The target is a DUF1905 domain-containing protein from Actinomycetota.

Target sequence: MQIEFAAPLWQWQVRTDSWWFVTVPPEHSDELADLPLPPRGFGSIRVRVTVGTTTWTTSVFPSDSNGGYVLPMKKKVREAEKLVPEKPVQVTLETIDV

Starting binder sequence: RSKRELEKEARAIFEDVLEEIPKMDLEEGILMHNIAIHRLQKFVAEKGSDKIKDFIRRLEKTLAKFKAMQ

Here is the predicted structure of the unmutated complex.
């Protein structure tokens, strides 16, 4: 399954760390939630992600707050693609191992 | 959700972290620990549980080791 969307970059702070994410839009999050996945603890989904010229593998994680999925945005990708909170990020996700 | 159901979910999360860590780089591993700890802390806030507190403690130990490797 492949999805494309634009979403703003947002920050999560925990203790002395900060992390950056985009939220998968609700219509796509519902499709991800319907995937036939093994019943495992986190409920995360392995994905191949493309932003600009960078492609990498990571996981999207279910959000406790709104039932959607969040995508972590690695530091080296944010730096390579010059991602900033003021501009929505154009994202292509492809699910793997599904 | 009952306390027993939260404890089952917490164990599953803990085990998933342990299984997934070898597949991840250091940055991803640290993030996965932080997400897991955050979720388990919410479970403790909801129903309490010494079992879930122990899972958190164990994850915090591993997290500290990974952060020391940065």
């Amino acid at each position: 399954m492949q999805i494309e969307f634009a979403a703003p970059l947002w920050q999560w702070q925990v203790r002395t760390d900060s992390w950056w994410f985009v939220t998968v839009p609700p219509e796509h999050s519902d499709e991800l939630a319907d995937l036939p996945l093994p019943p495992r603890g986190f409920g995360s989904i392995r994905v191949r992600v493309t932003v600009g010229t960078t492609t990498w593998t990571t996981s999207v994680f279910p959000s406790d707050s709104n039932g959607g999925y969040v995508l972590p945005m690695k530091k080296k990708v944010r730096e390579a693609e010059k991602l900033v909170p003021e501009k929505p990020v154009q994202v292509t996700l492809e699910t793997i191992d599904v | 959700r009952s306390k027993r159901e939260l404890e089952k979910e917490a164990r599953a999360i803990f085990e998933d972290v342990l299984e997934e860590i070898p597949k991840m780089d250091l940055e991803e591993g640290i993030l996965m620990h932080n997400i897991a700890i955050h979720r388990l802390q919410k479970f403790v806030a909801e129903k309490g549980s010494d079992k879930i507190k122990d899972f958190i403690r164990r994850l915090e130990k591993t997290l500290a080791k990974f952060k020391a490797m940065q």

Every structure and effect described here comes from computational prediction, and none has been measured.

## Mutant 1: positions 36 and 67

With A36→L and K67→W, the binder is predicted to bind more weakly than the starting design, which remains the baseline. Leucine rests against target F42 just as alanine does. Tryptophan still touches target D17 but cannot replace the lysine's salt bridge, and binder D16 loses its hydrogen bond to the F42 backbone. Either polar loss could contribute.

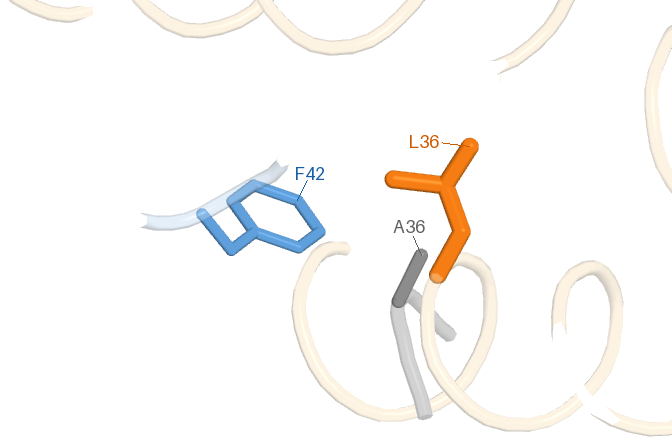
Binder mutation A36→L beside target F42, with the old side chain in gray, the new one in orange and the target in blue. Dashes in these pictures mark polar contacts in a single prediction; the text counts only contacts that most of the models share.

## Mutant 2: positions 34 and 35

N34→Q and I35→L, in the binder's second helix, improve the modelled interface, and both enter the baseline. Glutamine keeps the asparagine's contacts with target W12 and V14 and adds hydrogen bonds to target D17 and W19, plausibly because it reaches one methylene farther. Leucine meets the same target aromatics as isoleucine: W12, F42 and F61. The new bonds are the visible difference, but a better fit of leucine may also count.

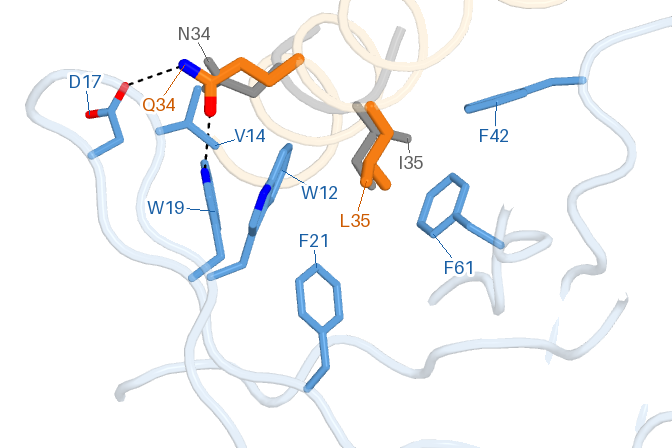
N34→Q and I35→L among target W12, V14, D17, W19, F42 and F61.

## Mutant 3: positions 27 and 28

The mutant carrying E27→F and E28→Q is predicted to bind worse and is set aside. Phenylalanine extends the contact at position 27 from target W19 to P72 and K74, while glutamine trades a salt bridge with target R46 for a hydrogen bond to T58. Binder A36 also loses touch with target F42. Removing two negative charges near basic target residues may cost more than the extra packing returns.

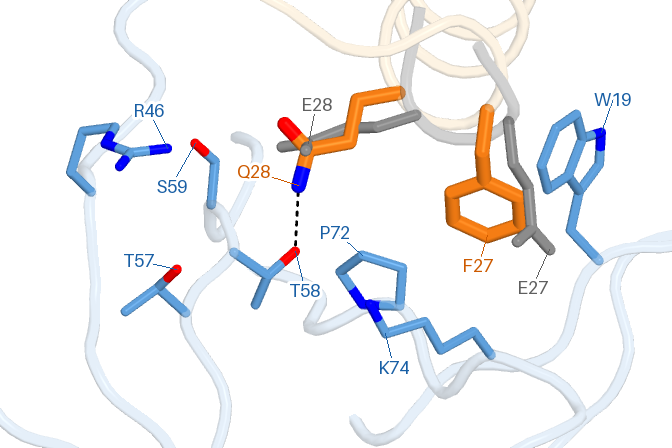
E27→F and E28→Q with target W19, R46, T58, P72 and K74.

## Mutant 4: position 39

On making R39→V, the modelled interface deteriorates, so arginine stays. From the second helix, this arginine lies against target F42, hydrogen-bonds to the backbone of F42 and P62, and forms a salt bridge with target D64. Valine only grazes F42. It appears to lack both the reach and the polar tip that this site rewards.

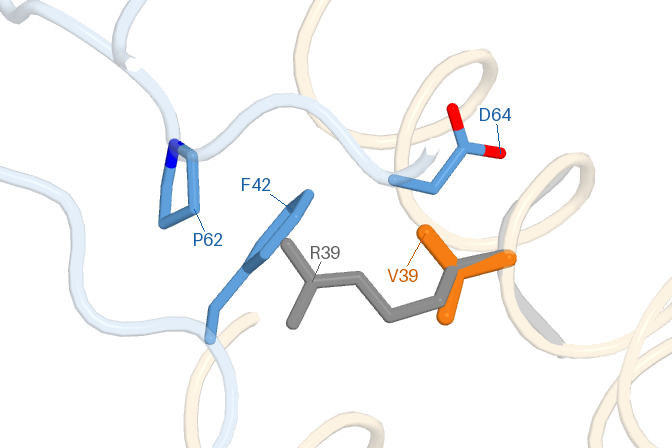
R39→V beside target F42, P62 and D64.

## Mutant 5: positions 25 and 39

Combining D25→Q with R39→M gives a binder predicted to bind far more weakly, and neither is kept. D25, in the loop before the binder's second helix, pairs with target K74, whereas glutamine finds no lasting partner. Methionine preserves the packing against target F42 but none of the arginine's polar bonds. The loss of two separate salt bridges may explain the size of the drop.

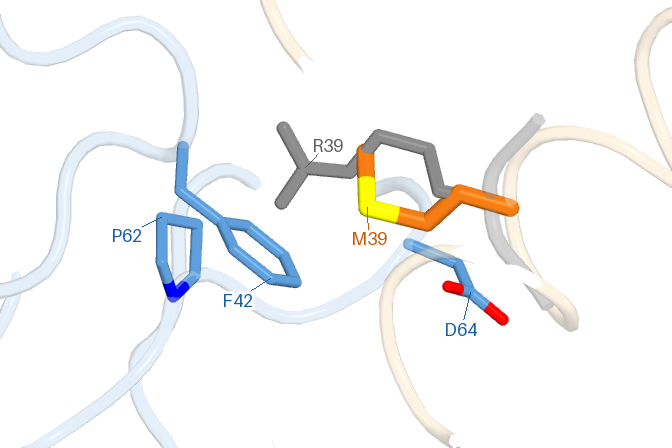
R39→M with target F42, P62 and D64.

## Mutant 6: positions 25 and 35

D25→V and L35→H together worsen predicted binding, and the baseline stands. Valine gives up the salt bridge to target K74. Histidine still contacts target W12, F42 and F61, but its polar ring may suit that hydrophobic patch less well than leucine does. Nearby packing shifts too: binder L31 gains contact with F61 as M32 loses it, and binder R39 no longer lies against F42.

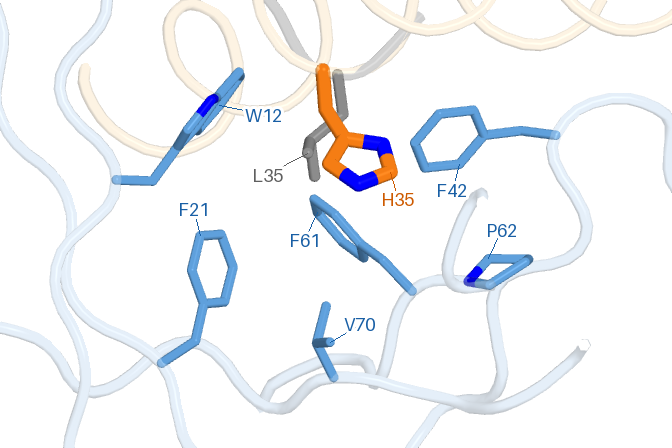
L35→H among target W12, F21, F42 and F61.

## Mutant 7: position 32

M32→I leaves the modelled interface about as good as before and is not adopted. Both side chains reach from the second helix to target F42 and F61, which suggests that a flexible hydrophobic chain and a branched one serve similarly here.

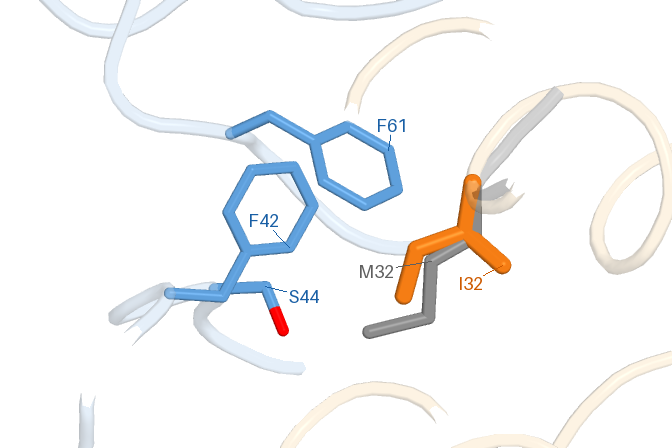
M32→I beside target F42, S44 and F61.

## Mutant 8: position 13

The single mutant I13→Q is predicted to bind far worse and is discarded. Isoleucine, on the binder's first helix, sits against target F42, while glutamine hardly reaches it. A polar amide is probably a poor cover for this aromatic ring, and the large effect suggests that a modest-looking hydrophobic contact matters greatly.

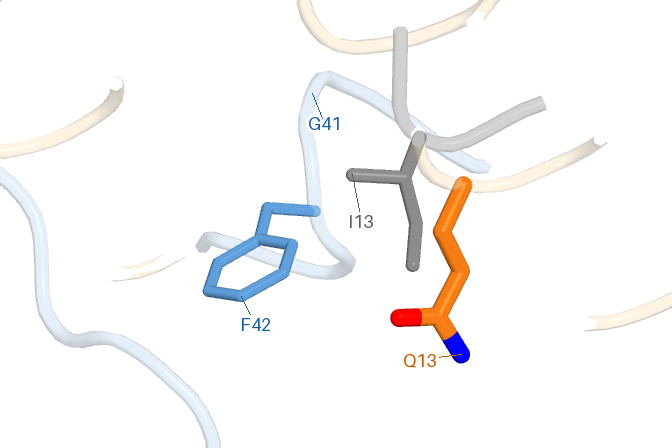
I13→Q next to target G41 and F42.

## Mutant 9: positions 16 and 31

With D16→N and L31→W, the modelled interface deteriorates, and neither is retained. Asparagine keeps the hydrogen bond to the target F42 backbone and the contact with G41, but stops packing against F42. Leucine at position 31 touches target W12, W19, F21 and P72; tryptophan gives up W12 and F21 and gains F61. The bulky ring may fit less well, and new contacts from binder V17 to target F42 and binder E27 to the target K75 backbone do not compensate.

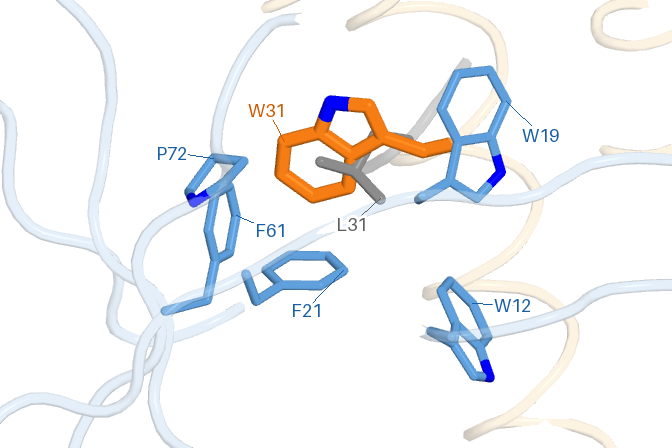
L31→W among target W12, W19, F21, F61 and P72.

## Mutant 10: positions 12 and 42

A12→L and K42→N leave predicted binding essentially unchanged, and the baseline stays. Binder position 12 only brushes the target loop around G41 with either side chain. At binder position 42, a salt bridge to target D64 becomes a hydrogen bond, so a neutral polar partner may be enough there.

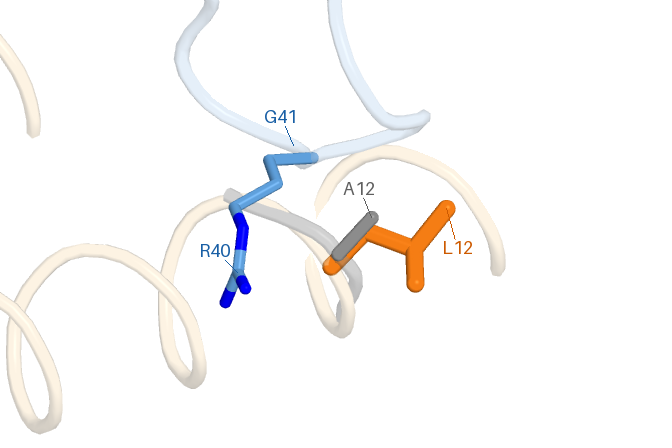
A12→L near target R40 and G41.

## Mutant 11: position 28

The E28→D mutant is predicted to bind more tightly and becomes the baseline. Glutamate pairs with target R46, whereas aspartate settles against target T58, hydrogen-bonds to it and forms a salt bridge with target K74. Elsewhere, binder L31 gains target F61 and binder A36 loses target F42. Since the charge is the same, the benefit probably comes from where the shorter side chain places it.

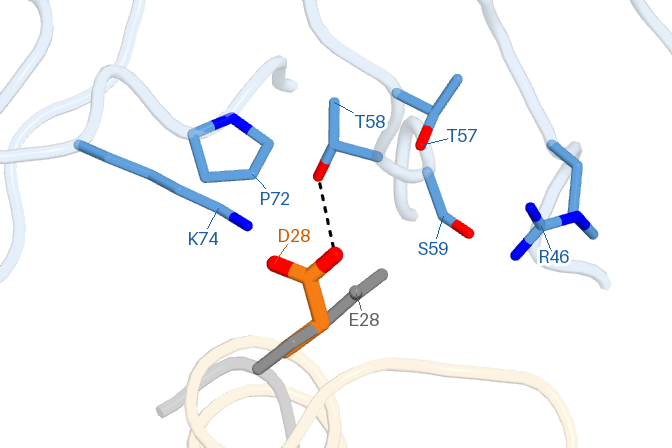
E28→D with target R46, T58 and K74.

## Mutant 12: position 32

On the new baseline, M32→I again makes no appreciable difference to predicted binding, and methionine stays. Isoleucine keeps the contacts with target F42 and F61. Binder V17 comes into contact with F42 as well, without evident benefit.

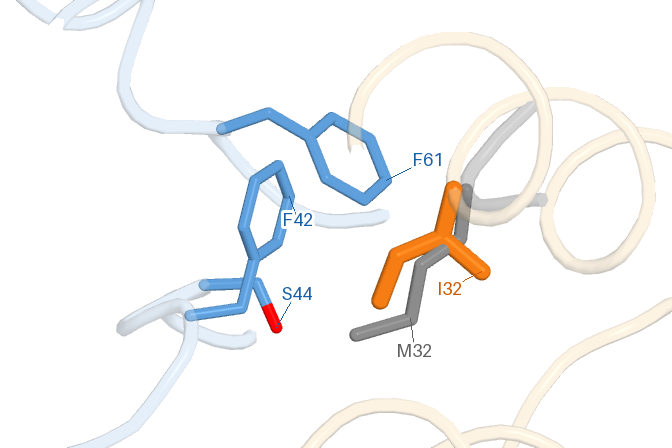
M32→I with target F42, S44 and F61.

## Mutant 13: positions 8 and 20

A binder bearing K8→R and E20→Q is predicted to bind about as well as the baseline, which is retained. Neither lysine nor arginine at position 8 holds a contact with the target. Glutamine at position 20 still lies along target R40 but loses the salt bridge, and binder R39 stops packing against target D64. The charge pair with R40 thus seems to contribute little.

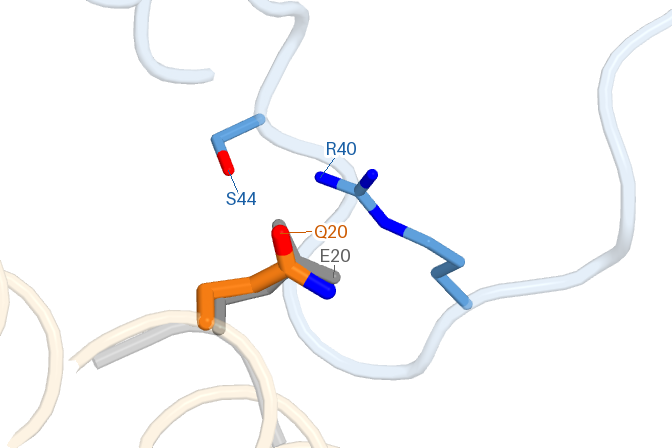
E20→Q near target R40 and S44.

## Mutant 14: positions 12 and 39

Pairing A12→K with R39→M weakens predicted binding, and both are dropped. Lysine, like alanine, only skims target G41 and F42. Methionine stays against F42 but loses the arginine's packing and salt bridge with target D64. That loss is the likelier cause, in line with the other replacements of R39, and added packing of binder Q34 against target D17 does not offset it.

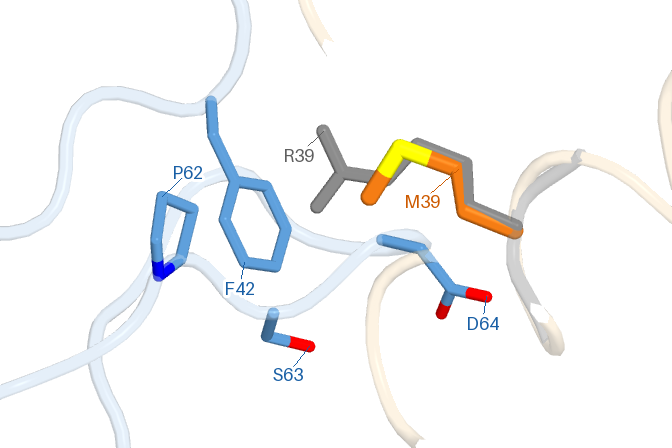
R39→M beside target F42, P62, S63 and D64.

## Mutant 15: positions 13 and 25

Under I13→Y and D25→Q, the modelled interface deteriorates sharply, so the baseline holds. Tyrosine contacts target G41 as well as F42, but binder D16 loses its packing on F42 and its hydrogen bonds to the F42 and G43 backbone, as though the ring crowds it out. Glutamine replaces the salt bridge to target K74 with hydrogen bonds to T57 and K74. Either mutation could be responsible, and a new salt bridge from binder E19 to target R40 brings no rescue.

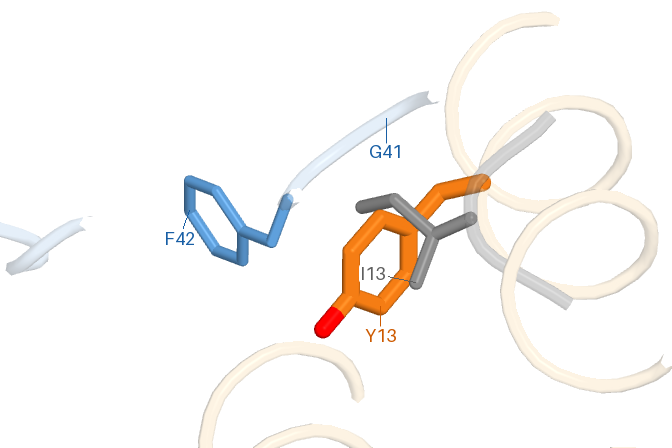
I13→Y against target G41 and F42.

## Mutant 16: positions 25 and 39

The mutant with D25→V and R39→A is predicted to bind much more weakly and is set aside. Valine scarcely meets target K74, and alanine reaches neither target F42 nor D64, so both salt bridges vanish. Binder E27 and L31 also lose contact with target K74 and F61, respectively, although binder A36 regains F42. Small nonpolar residues apparently cannot stand in for this pair of charged ones.

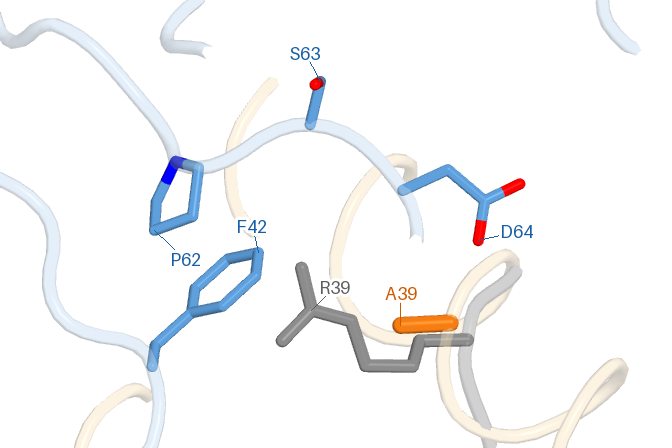
R39→A with target F42, P62, S63 and D64.

## Mutant 17: positions 12 and 13

A12→P and I13→V yield a binder predicted to bind worse, and neither is carried forward. Position 12 remains at the fringe, valine still meets target F42, and binder R39 loses its packing against target D64, so the contacts explain little. Proline may disturb the first helix, or the smaller valine may cover F42 less fully.

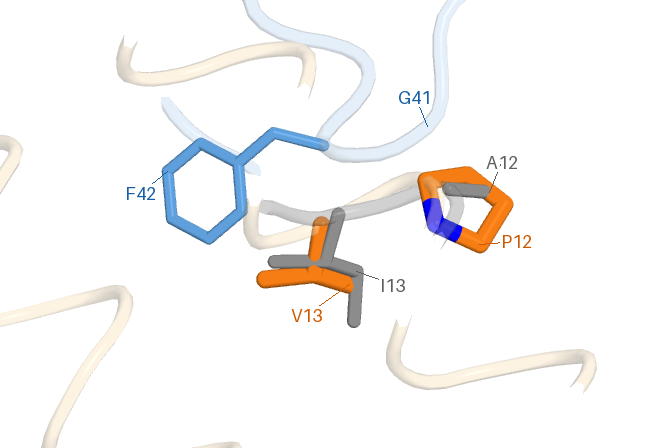
A12→P and I13→V beside target G41 and F42.

## Mutant 18: positions 28 and 67

With D28→P and K67→E, predicted binding is far worse, and the baseline is unchanged. Proline forfeits the aspartate's hydrogen bond to target T58 and salt bridge to target K74. On the third helix, glutamate puts a negative charge next to target D17, where lysine supplies a positive one. Binder K23 also comes close to the like-charged target R40. Lost attraction and new repulsion probably act together.

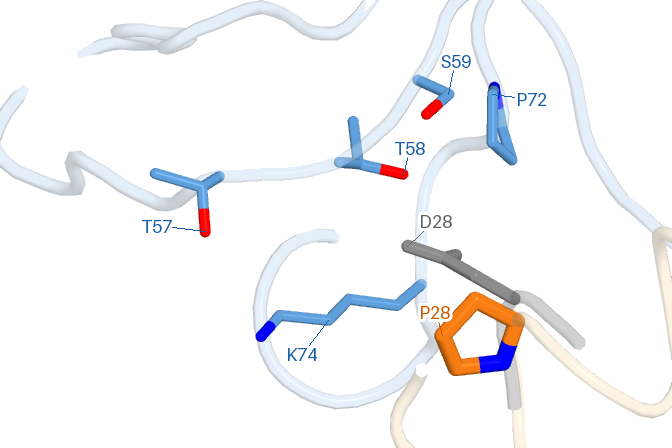
D28→P near target T57, T58, S59, P72 and K74.

## Mutant 19: positions 21 and 32

The mutant combining I21→A and M32→I is predicted to bind better, and both mutations are kept. Position 21 has no lasting target contact before or after, and I32 meets target F42 and F61 as methionine does. Binder Q34 gains packing against target D17, but that also occurs in weaker mutants, so the contacts do not explain the result. Because M32→I alone is neutral on this baseline, I21→A seems to matter, by itself or jointly with it, perhaps by changing how the binder's helices settle.

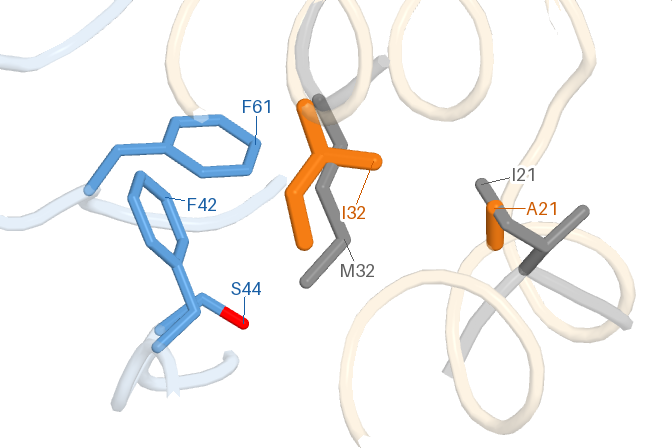
I21→A and M32→I with target F42, S44 and F61.

## What the target asks of a binder

Mutant 19 is the best design of the series and is predicted to bind far better than the start. It carries I21→A, E28→D, M32→I, N34→Q and I35→L.

Final binder sequence: RSKRELEKEARAIFEDVLEEAPKMDLEDGILIHQLAIHRLQKFVAEKGSDKIKDFIRRLEKTLAKFKAMQ

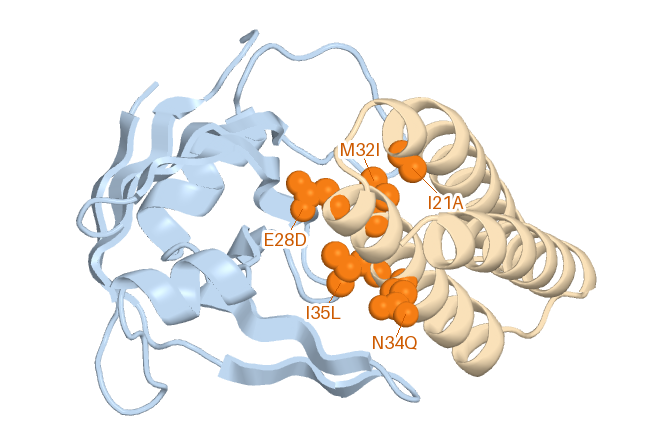
The whole final complex, with the target in pale blue, the binder in pale orange and the side chains that differ from the start as orange spheres.

The predictions favor medium-sized aliphatic side chains against the target's aromatic surface. Binder I13, I32 and L35 gather around target F42, while L31 and L35 between them cover target W12, W19, F21 and F61. Position 32 accepts methionine or isoleucine, but position 13 fares best with isoleucine among the residues tried. Away from the interface, alanine at 21 is favored in the company of I32.

Around this core, the predictions favor polar groups of the right length and charge. Aspartates at binder positions 25 and 28 meet target K74, glutamine at 34 reaches target D17 and W19, and lysine at 67 pairs with D17. Arginine at 39 spans from target F42 to the stretch around P62 and D64, and binder D16 holds the target backbone at F42 and G43. Binder positions 8, 20 and 42 appear more tolerant.

The clearest things to avoid are glutamine at 13 and the loss of arginine at 39. On the less direct evidence of paired mutations, the predictions also disfavor rings at 13, 31 or 35, proline at 12 or 28, removal of the acids facing target K74, and a negative charge beside target D17.